# Designing a minibinder against a sigma-70 family factor

The target was a sigma-70 family RNA polymerase sigma factor from Streptobacillus moniliformis.

Target sequence: MINKQDIISNNIETLLYNYNDYKTKIKSLEKRIENLKNGQEIISINFDNEVNVQGTHIFKSDIDKRMDLINNYTKQISKYEQIIDIIDLNLNDLEKDRYFKIIPLKYFEKKTLENIASILEIDVSTVKRNKKRLINKLKNEILPLFL

Starting binder sequence: GSSSSSLSASEIRAFLMFLMIAYNQFEDEYDEEESEEFQEAMSDLLKLLKKLLASKNEEEREKEEEELREAMKKLLEAFEKLVESAKKKQ

Computed backbone of the complex, before any changes:
């Protein structure tokens, strides 16, 4: 029980801090897919991943290897898109809060609490208190699902 | 204001965040085919949830809520299968 609450608390902030990294990974993977389709990507061959039953599958064609990579990158993109969608959906409930902007400033733009206070023209203590309150709203919506 | 009619939607959003957190903890240990089933069920549920949140017609909302419940059931079944397979590898 206590371990589940700690896992959720730590992972919520981790997801928020990584939000823009997920977007950057999608863009990088999309570019890699484009380069593979155009024949411009250098293929990193991984011989250890092939199953060798009677030695008949050692040699994949370059086309098959390109398609395997494209499929893998597409699955990774879909996973990151799901994470971003879930974050957006949960933050949508918080957008009505007058202090909502603390979340993107702190976690997406990674500004200090002092910078956020200056930007919003409020005391740093107000930023700290409301950041904690907003994160607790996300935690409290999730915690009843464990019980 | 549809907060009372969207209580199940709010619970689903939070539950999806929980499932994603739990999924990420054991990603390397999941069976590839079961992981794909989970991700597809998640994608289907997200599409239905977004459709429900955009709906303004009460009759459409009732139908969409039923579809969402079925999608949630499929997602939970896929997640349970994924987790059970991962436990056997430990």
């Amino acid at each position: 029980m206590i371990n589940k609450q700690d896992i959720i608390s730590n992972n919520i902030e981790t997801l928020l801090y990584n939000y823009n990294d997920y977007k950057t990974k999608i863009k990088s993977l999309e570019k890699r897919i484009e380069n593979l389709k155009n024949g411009q990507e250098i293929i990193s061959i991984n011989f250890d991943n092939e199953v060798n039953v009677q030695g008949t599958h050692i040699f994949k064609s370059d086309i098959d290897k390109r398609m395997d990579l494209i499929n893998n990158y597409t699955k990774q993109i879909s996973k990151y898109e799901q994470i971003i969608d879930i974050i957006d959906l949960n933050l949508n409930d918080l957008e009505k809060d007058r202090y909502f902007k603390i979340i993107p400033l702190k976690y997406f733009e990674k500004k200090t609490l002092e910078n956020i206070a200056s930007i919003l023209e409020i005391d740093v203590s107000t930023v700290k208190r409301n950041k904690k309150r907003l994160i607790n709203k996300l935690k409290n919506e999730i915690l009843p699902l464990f019980l | 204001g549809s907060s009372s009619s969207s209580l199940s939607a709010s619970e689903i959003r939070a539950f999806l965040m929980f499932l994603m957190i739990a999924y990420n903890q054991f990603e390397d240990e999941y069976d590839e085919e079961e992981s794909e089933e989970f991700q597809e069920a998640m994608s289907d549920l997200l599409k239905l949830l977004k459709k429900l949140l955009a709906s303004k017609n009460e009759e459409e909302r009732e139908k969409e809520e039923e579809e969402l419940r079925e999608a949630m059931k499929k997602l939970l079944e896929a997640f349970e299968k994924l987790v059970e397979s991962a436990k056997k590898k430990q």

All structures and binding outcomes here came from computation; none was measured in an experiment.

## The first two helices

Round 1 introduced M17E and Q39R, and predicted affinity decreased sharply. In the binder's first helix, M17 had rested against target I87, N90 and I142, while Q39 in the second had a backbone hydrogen bond with target Q82. The variant could not be placed reliably. Putting a charge among isoleucines was a plausible cause, though neither substitution was tested alone. The starting design remained the reference, the best design so far and the basis for the next round.

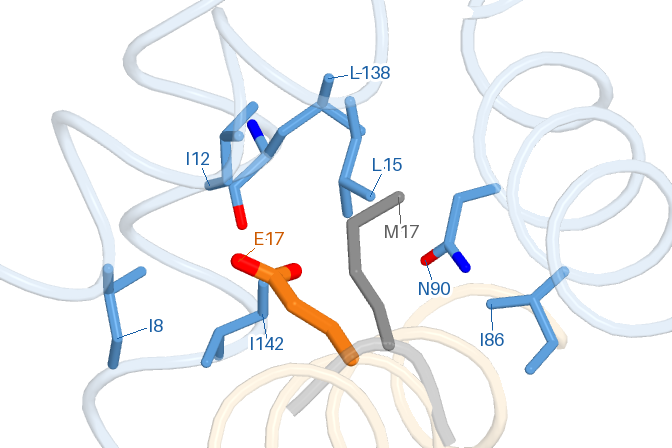
M17E laid onto the earlier pose near target I86, N90 and I142, with the old side chain gray, the new one orange and target residues blue. Dashes in these pictures mark polar contacts in a single prediction; the discussion ignores those that don't recur across predictions.

In round 2, A14N scored below the reference and was dropped. The binder's alanine had sat against target E141 and I142 in a loop. Asparagine may have lacked suitable partners for its amide there, but the modelled pose was too uncertain to tell.

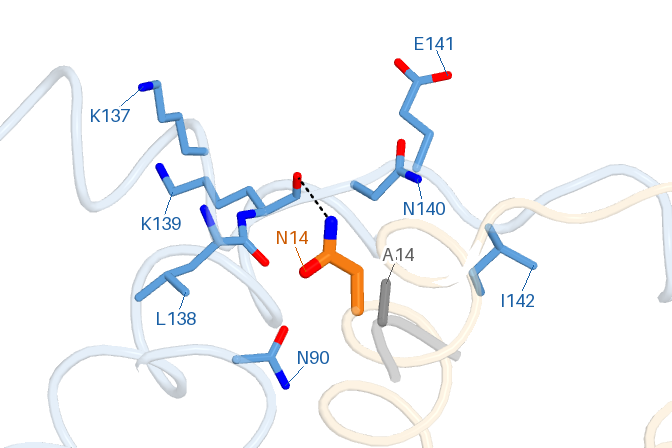
A14N beside target N90, E141 and I142.

Round 3 paired L46I with L76Q and was expected to enhance affinity. On the second helix, I46 kept leucine's contacts with target Q82 and I86 and added D85. Elsewhere, binder S10 gained a hydrogen bond to target D93, and binder M20 reached target L15. Position 76, on the third helix, had no lasting target contact before or after. That made I46 the likelier contributor, without proving it, and both entered the reference.

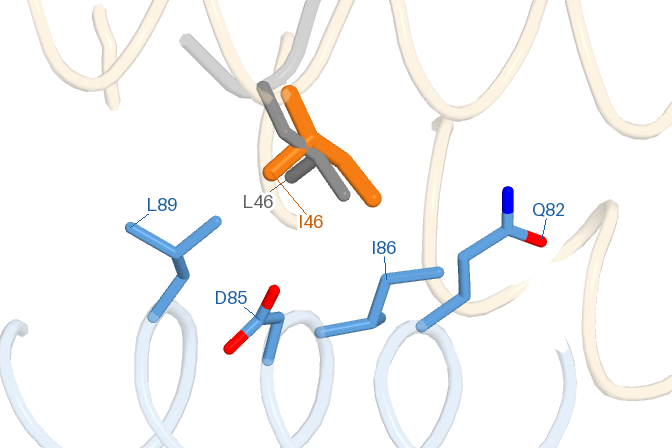
L46I among target Q82, D85, I86 and L89.

With M17L and S43A in round 4, predicted affinity increased, and both were kept. Binder L17 retained contact with target I86, N90 and I142 but gave up I87, while position 43 only grazed target Q82 in either form. Binder F18 gained target L145, and binder A14 lost I142. Leucine is less flexible than methionine and alanine favors helices more than serine, so a better-organized binder was one possible explanation.

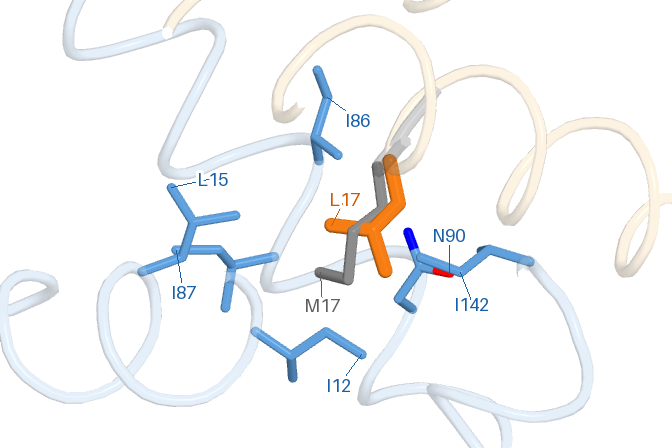
M17L near target I86, I87, N90 and I142.

S10R and L17G, in round 5, were predicted to destabilize the complex greatly and were discarded. Binder S10 had only brushed target D93 and E141, whereas L17 had lain against I86, N90 and I142. No dependable pose emerged. Glycine removes the side chain and loosens helices, making it the stronger suspect, although the arginine could have contributed.

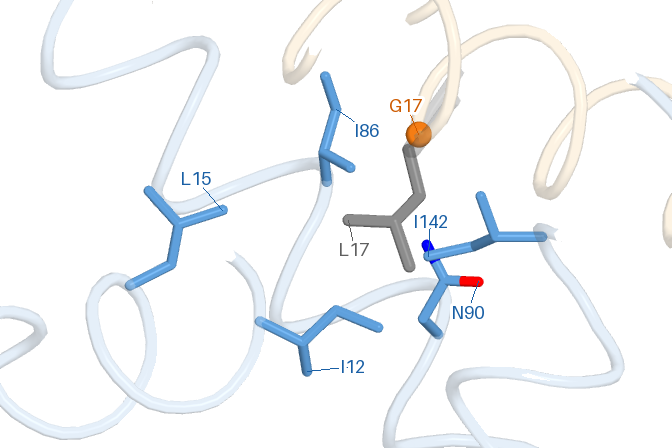
L17G facing target I86, N90 and I142.

Round 6 combined A14L, M20D and I46V and scored far below the reference, which stood. Binder A14 had touched target E141, M20 had met L15, I83 and I86, and I46 had covered Q82, D85 and I86. With the new placement unresolved, blame could not be assigned, but aspartate seemed a poor match for the entirely nonpolar neighbors of M20.

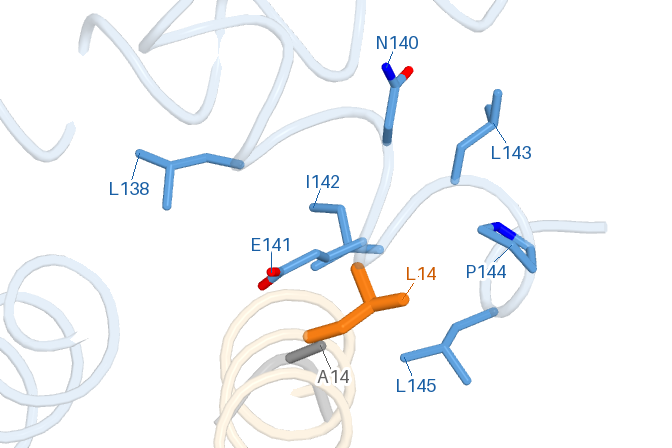
A14L laid onto the earlier pose beside target E141, I142 and L145.

Round 7 tried L16Y and I46W, which were expected to reduce affinity substantially and went no further. Both original binder side chains had leaned on target I86, from different helices. Two large aromatic rings may have crowded that shared spot, though no trustworthy pose was available to confirm a clash.

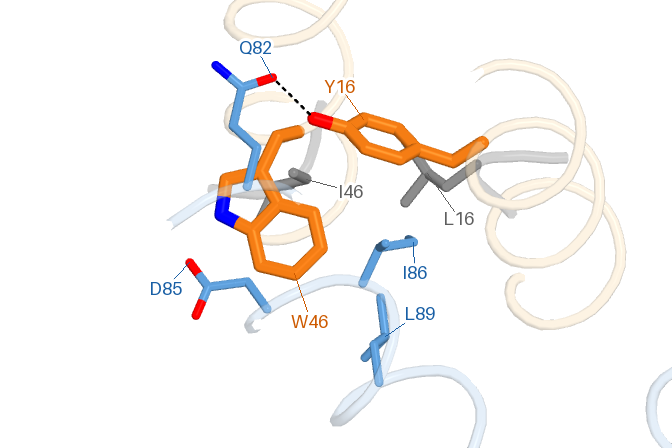
I46W and L16Y around target Q82, D85, I86 and L89.

## Around target N90 and I142

In round 8, R13M alone lowered predicted affinity and was set aside. The binder's arginine had formed a salt bridge with target D93 and a hydrogen bond to the backbone of L89. Methionine still touched L89 and kept the backbone hydrogen bond with target N90, but it lost both interactions that needed arginine's charged tip. A new salt bridge between binder E32 and target K75 apparently did not compensate.

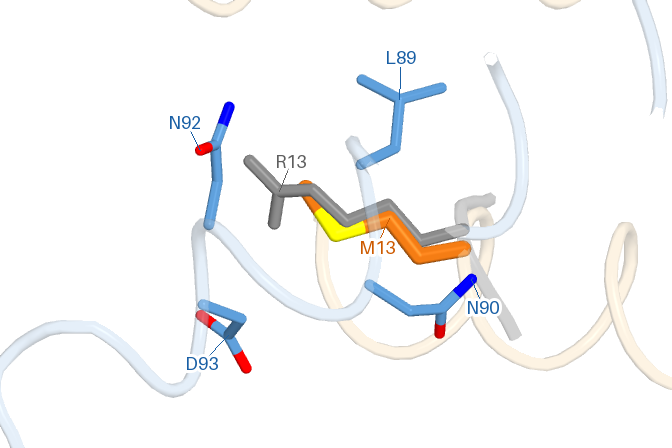
R13M beside target L89, N90 and D93.

Round 9 tested L17F, which scored below the reference, so leucine stayed. The ring preserved the contacts with target I86, N90 and I142 and extended to I12 and L15. The contacts therefore did not explain the decline: touching more of the target need not mean fitting it better.

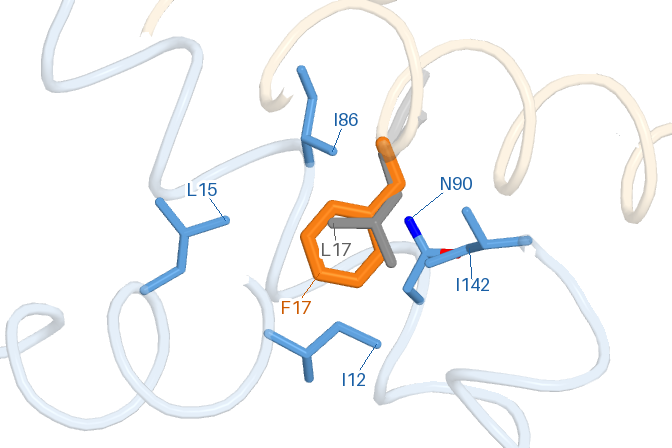
L17F among target I12, L15, I86, N90 and I142.

L17I and Q25M followed in round 10 and were predicted to destabilize the complex severely; neither was retained. The variant had no well-defined position on the target. Isoleucine branches closer to the backbone than leucine and may have fitted poorly against target I86, N90 and I142. Methionine, for its part, could not reproduce the hydrogen bond from binder Q25 to target N11.

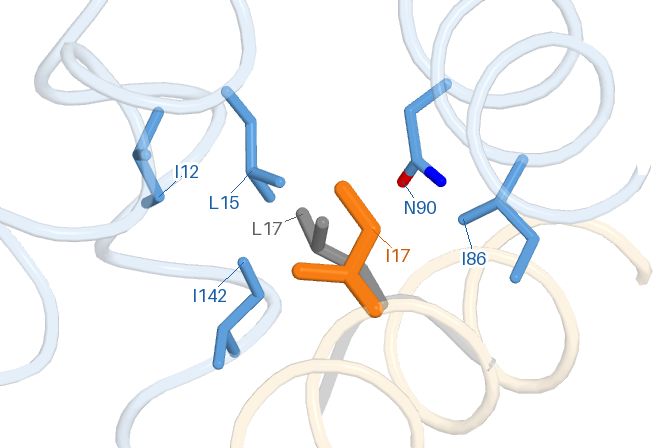
L17I near target I86, N90 and I142.

Round 11 brought R13D and M42I, and a steep decrease in predicted affinity left the reference unchanged. Binder D13 placed a negative charge close to target D93, probably exchanging attraction for repulsion, and lost the hydrogen bond to the L89 backbone. Binder I42 kept target Q82 but lost I86. The larger drop than with R13M was consistent with repulsion, though the second substitution clouded that comparison.

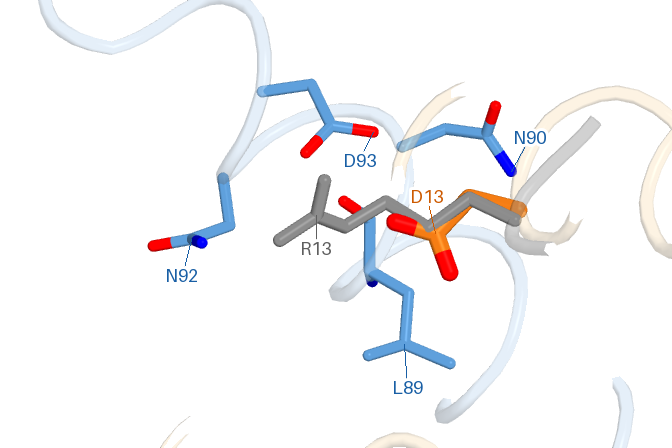
R13D next to target L89, N90 and D93.

The round 12 set, F18I, Q25H and I46S, scored far below the reference and was rejected. It altered the binder's ring against target I142, L145 and F146, its hydrogen bond to N11, and its cover over Q82, D85 and I86. The resulting pose was unreliable; shrinking two hydrophobic side chains at once may have removed too much buried surface.

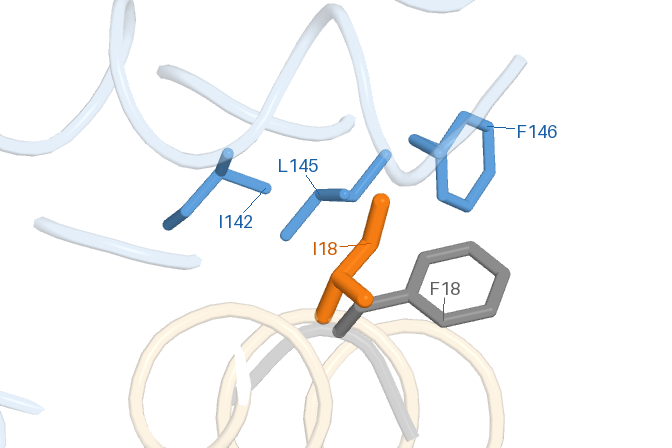
F18I facing target I142, L145 and F146.

In round 13, R13F, A14M and F18V were expected to reduce affinity greatly and were abandoned. Phenylalanine could not supply the salt bridge to target D93, methionine added bulk beside target E141, and valine offered less surface to target I142, L145 and F146. Without a credible pose, these possible causes could not be separated.

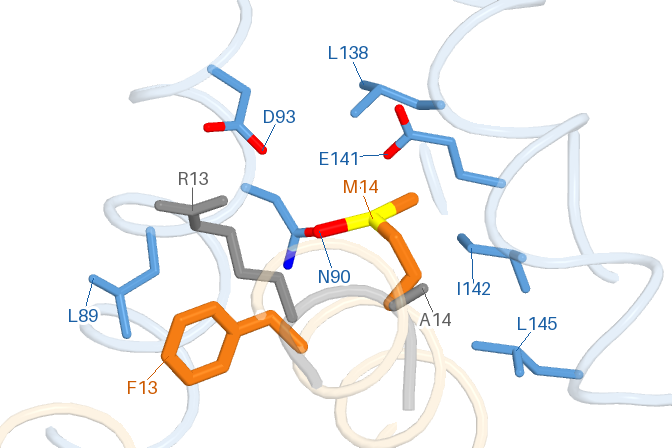
R13F and A14M near target L89, D93, E141 and I142.

Round 14 made F18M, Q25H and Q39D, and predicted affinity decreased. Binder M18 held target I142 and F146 but lost L145, and H25 did not maintain the hydrogen bond to target N11. Binder D39 kept its backbone hydrogen bond with target Q82 and gained a salt bridge to K79. The losses seemingly outweighed that gain, and the reference stayed.

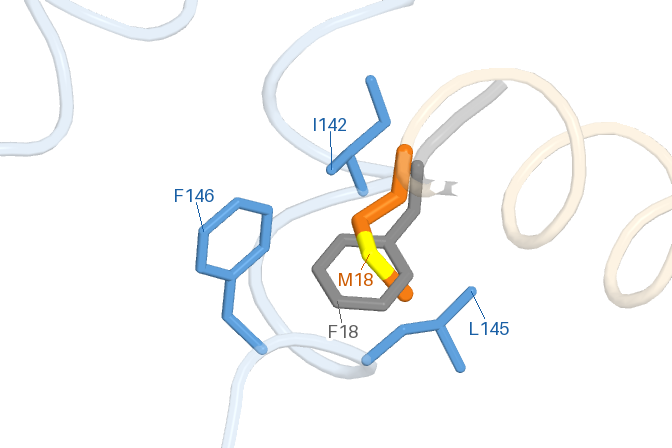
M18, introduced by F18M, beside target I142, L145 and F146.

## The helical face and neighboring loop

L16I and K50R, in round 15, were predicted to destabilize the complex strongly and were not adopted. Binder L16 had contacted target I86, and K50 had formed a salt bridge with target D85. Both replacements preserved the general chemistry, yet the variant could not be positioned with confidence. The earlier contacts offered no clear explanation.

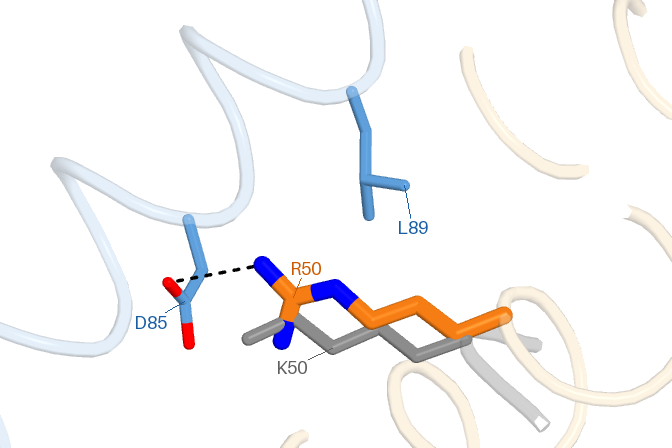
K50R near target D85 and L89.

Round 16 tested A14R alone, which was expected to enhance affinity and joined the reference. Alanine had touched only target E141. Arginine formed a salt bridge with target D93, hydrogen-bonded to N90 and the K137 backbone, and lay along K137, L138 and N140. The pose shifted: binder F15 gained target F146, while binder L17, F18 and Q25 lost target I142, L145 and N11, respectively. Arginine's reach and charge probably supplied what asparagine had lacked here, tying the target's helix and loop region to the binder.

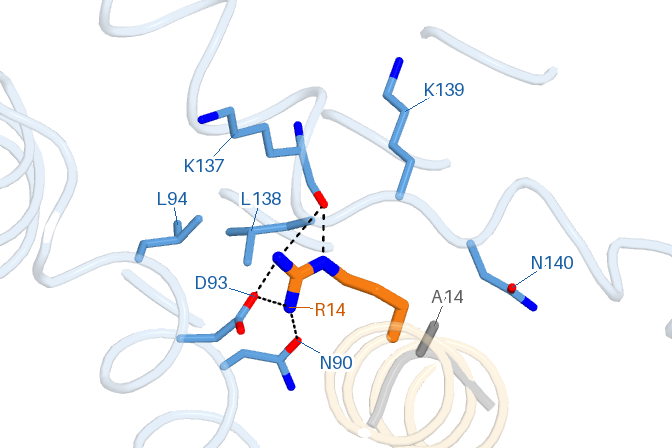
A14R among target N90, D93, K137, L138 and N140.

Round 17 returned to R13M, which now scored above the reference and was kept. Methionine gave up the salt bridge to target D93 and the hydrogen bonds to N92 and the L89 backbone. It still lay against L89, N90 and D93 and kept the backbone hydrogen bond with N90. The contrast with round 8 suggested that, once binder R14 paired with D93, a neighboring positive charge was unnecessary or even competed with it.

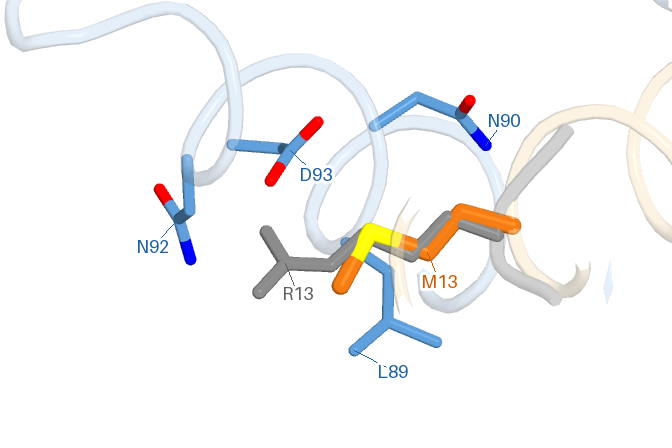
R13M beside target L89, N90, N92 and D93.

In round 18, L16G, F18Q and A22V were predicted to stabilize the complex, and all were carried forward. Binder G16 kept only a faint contact with target I86. Position 18, which by then touched target I8, switched to N140, a polar neighbor suited to glutamine. Binder V22 skimmed target L147, where alanine had made no lasting contact. Elsewhere, binder Y23 and N24 engaged target K79, N24 through a hydrogen bond, while binder M42 and I46 lost target I86. The helix may have settled differently, but no single substitution could be credited.

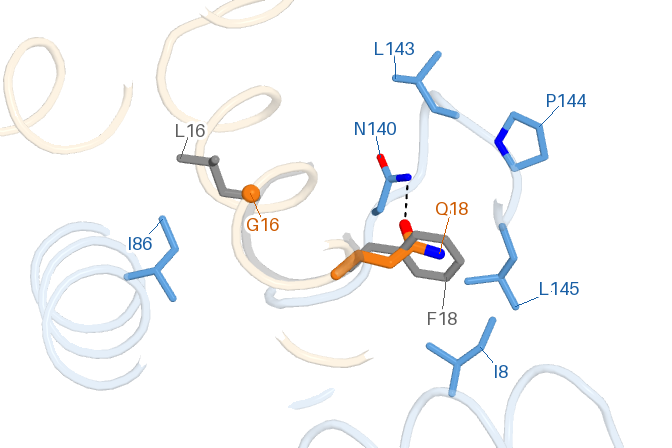
F18Q and L16G near target I8, I86 and N140.

## The whole interface

The round 18 design was the best overall, scoring far above the start with a confidently predicted interface. It carried R13M, A14R, L16G, M17L, F18Q, A22V, S43A, L46I and L76Q.

Final binder sequence: GSSSSSLSASEIMRFGLQLMIVYNQFEDEYDEEESEEFQEAMADLIKLLKKLLASKNEEEREKEEEELREAMKKLQEAFEKLVESAKKKQ

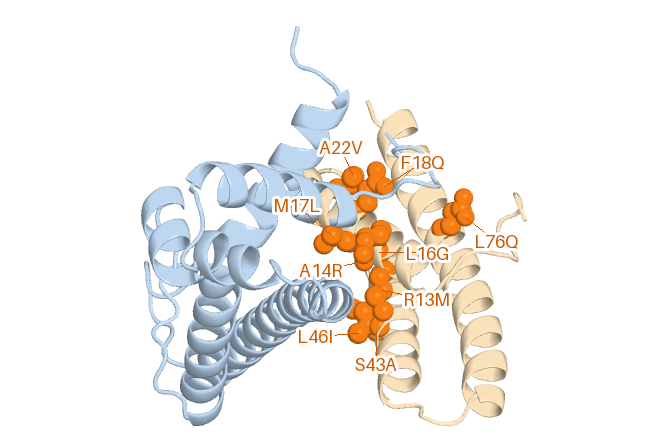
The final complex, with the target pale blue, the binder pale orange and side chains that differ from the start as orange spheres.

The predictions favored a hydrophobic center on the binder: L17 against target I86 and N90, M20 against I83 and I86, and I21 against I12 and L15. Beside it, binder I46, L49 and L53 covered target L89, and binder F15 and F79 met target F146, although several of these positions were never varied.

Around that center, the models favored arginine at binder position 14, reaching target D93, N90 and the K137 backbone. Methionine was preferred at position 13 only once that arginine was present. Complementary charges lined the edge, with binder E27 pairing with target K79, E32 and E36 with K75, and K50 with D85. Glycine at 16 and glutamine at 18 were supported only together with V22, in the shifted pose.

The predictions argued against phenylalanine at binder position 17, asparagine at 14, and leaving target D93 without a positive partner. Less directly, since these substitutions came in combinations, they discouraged acidic residues at 13, 17 or 20, glycine or isoleucine at 17, and much smaller or bulkier side chains at 46.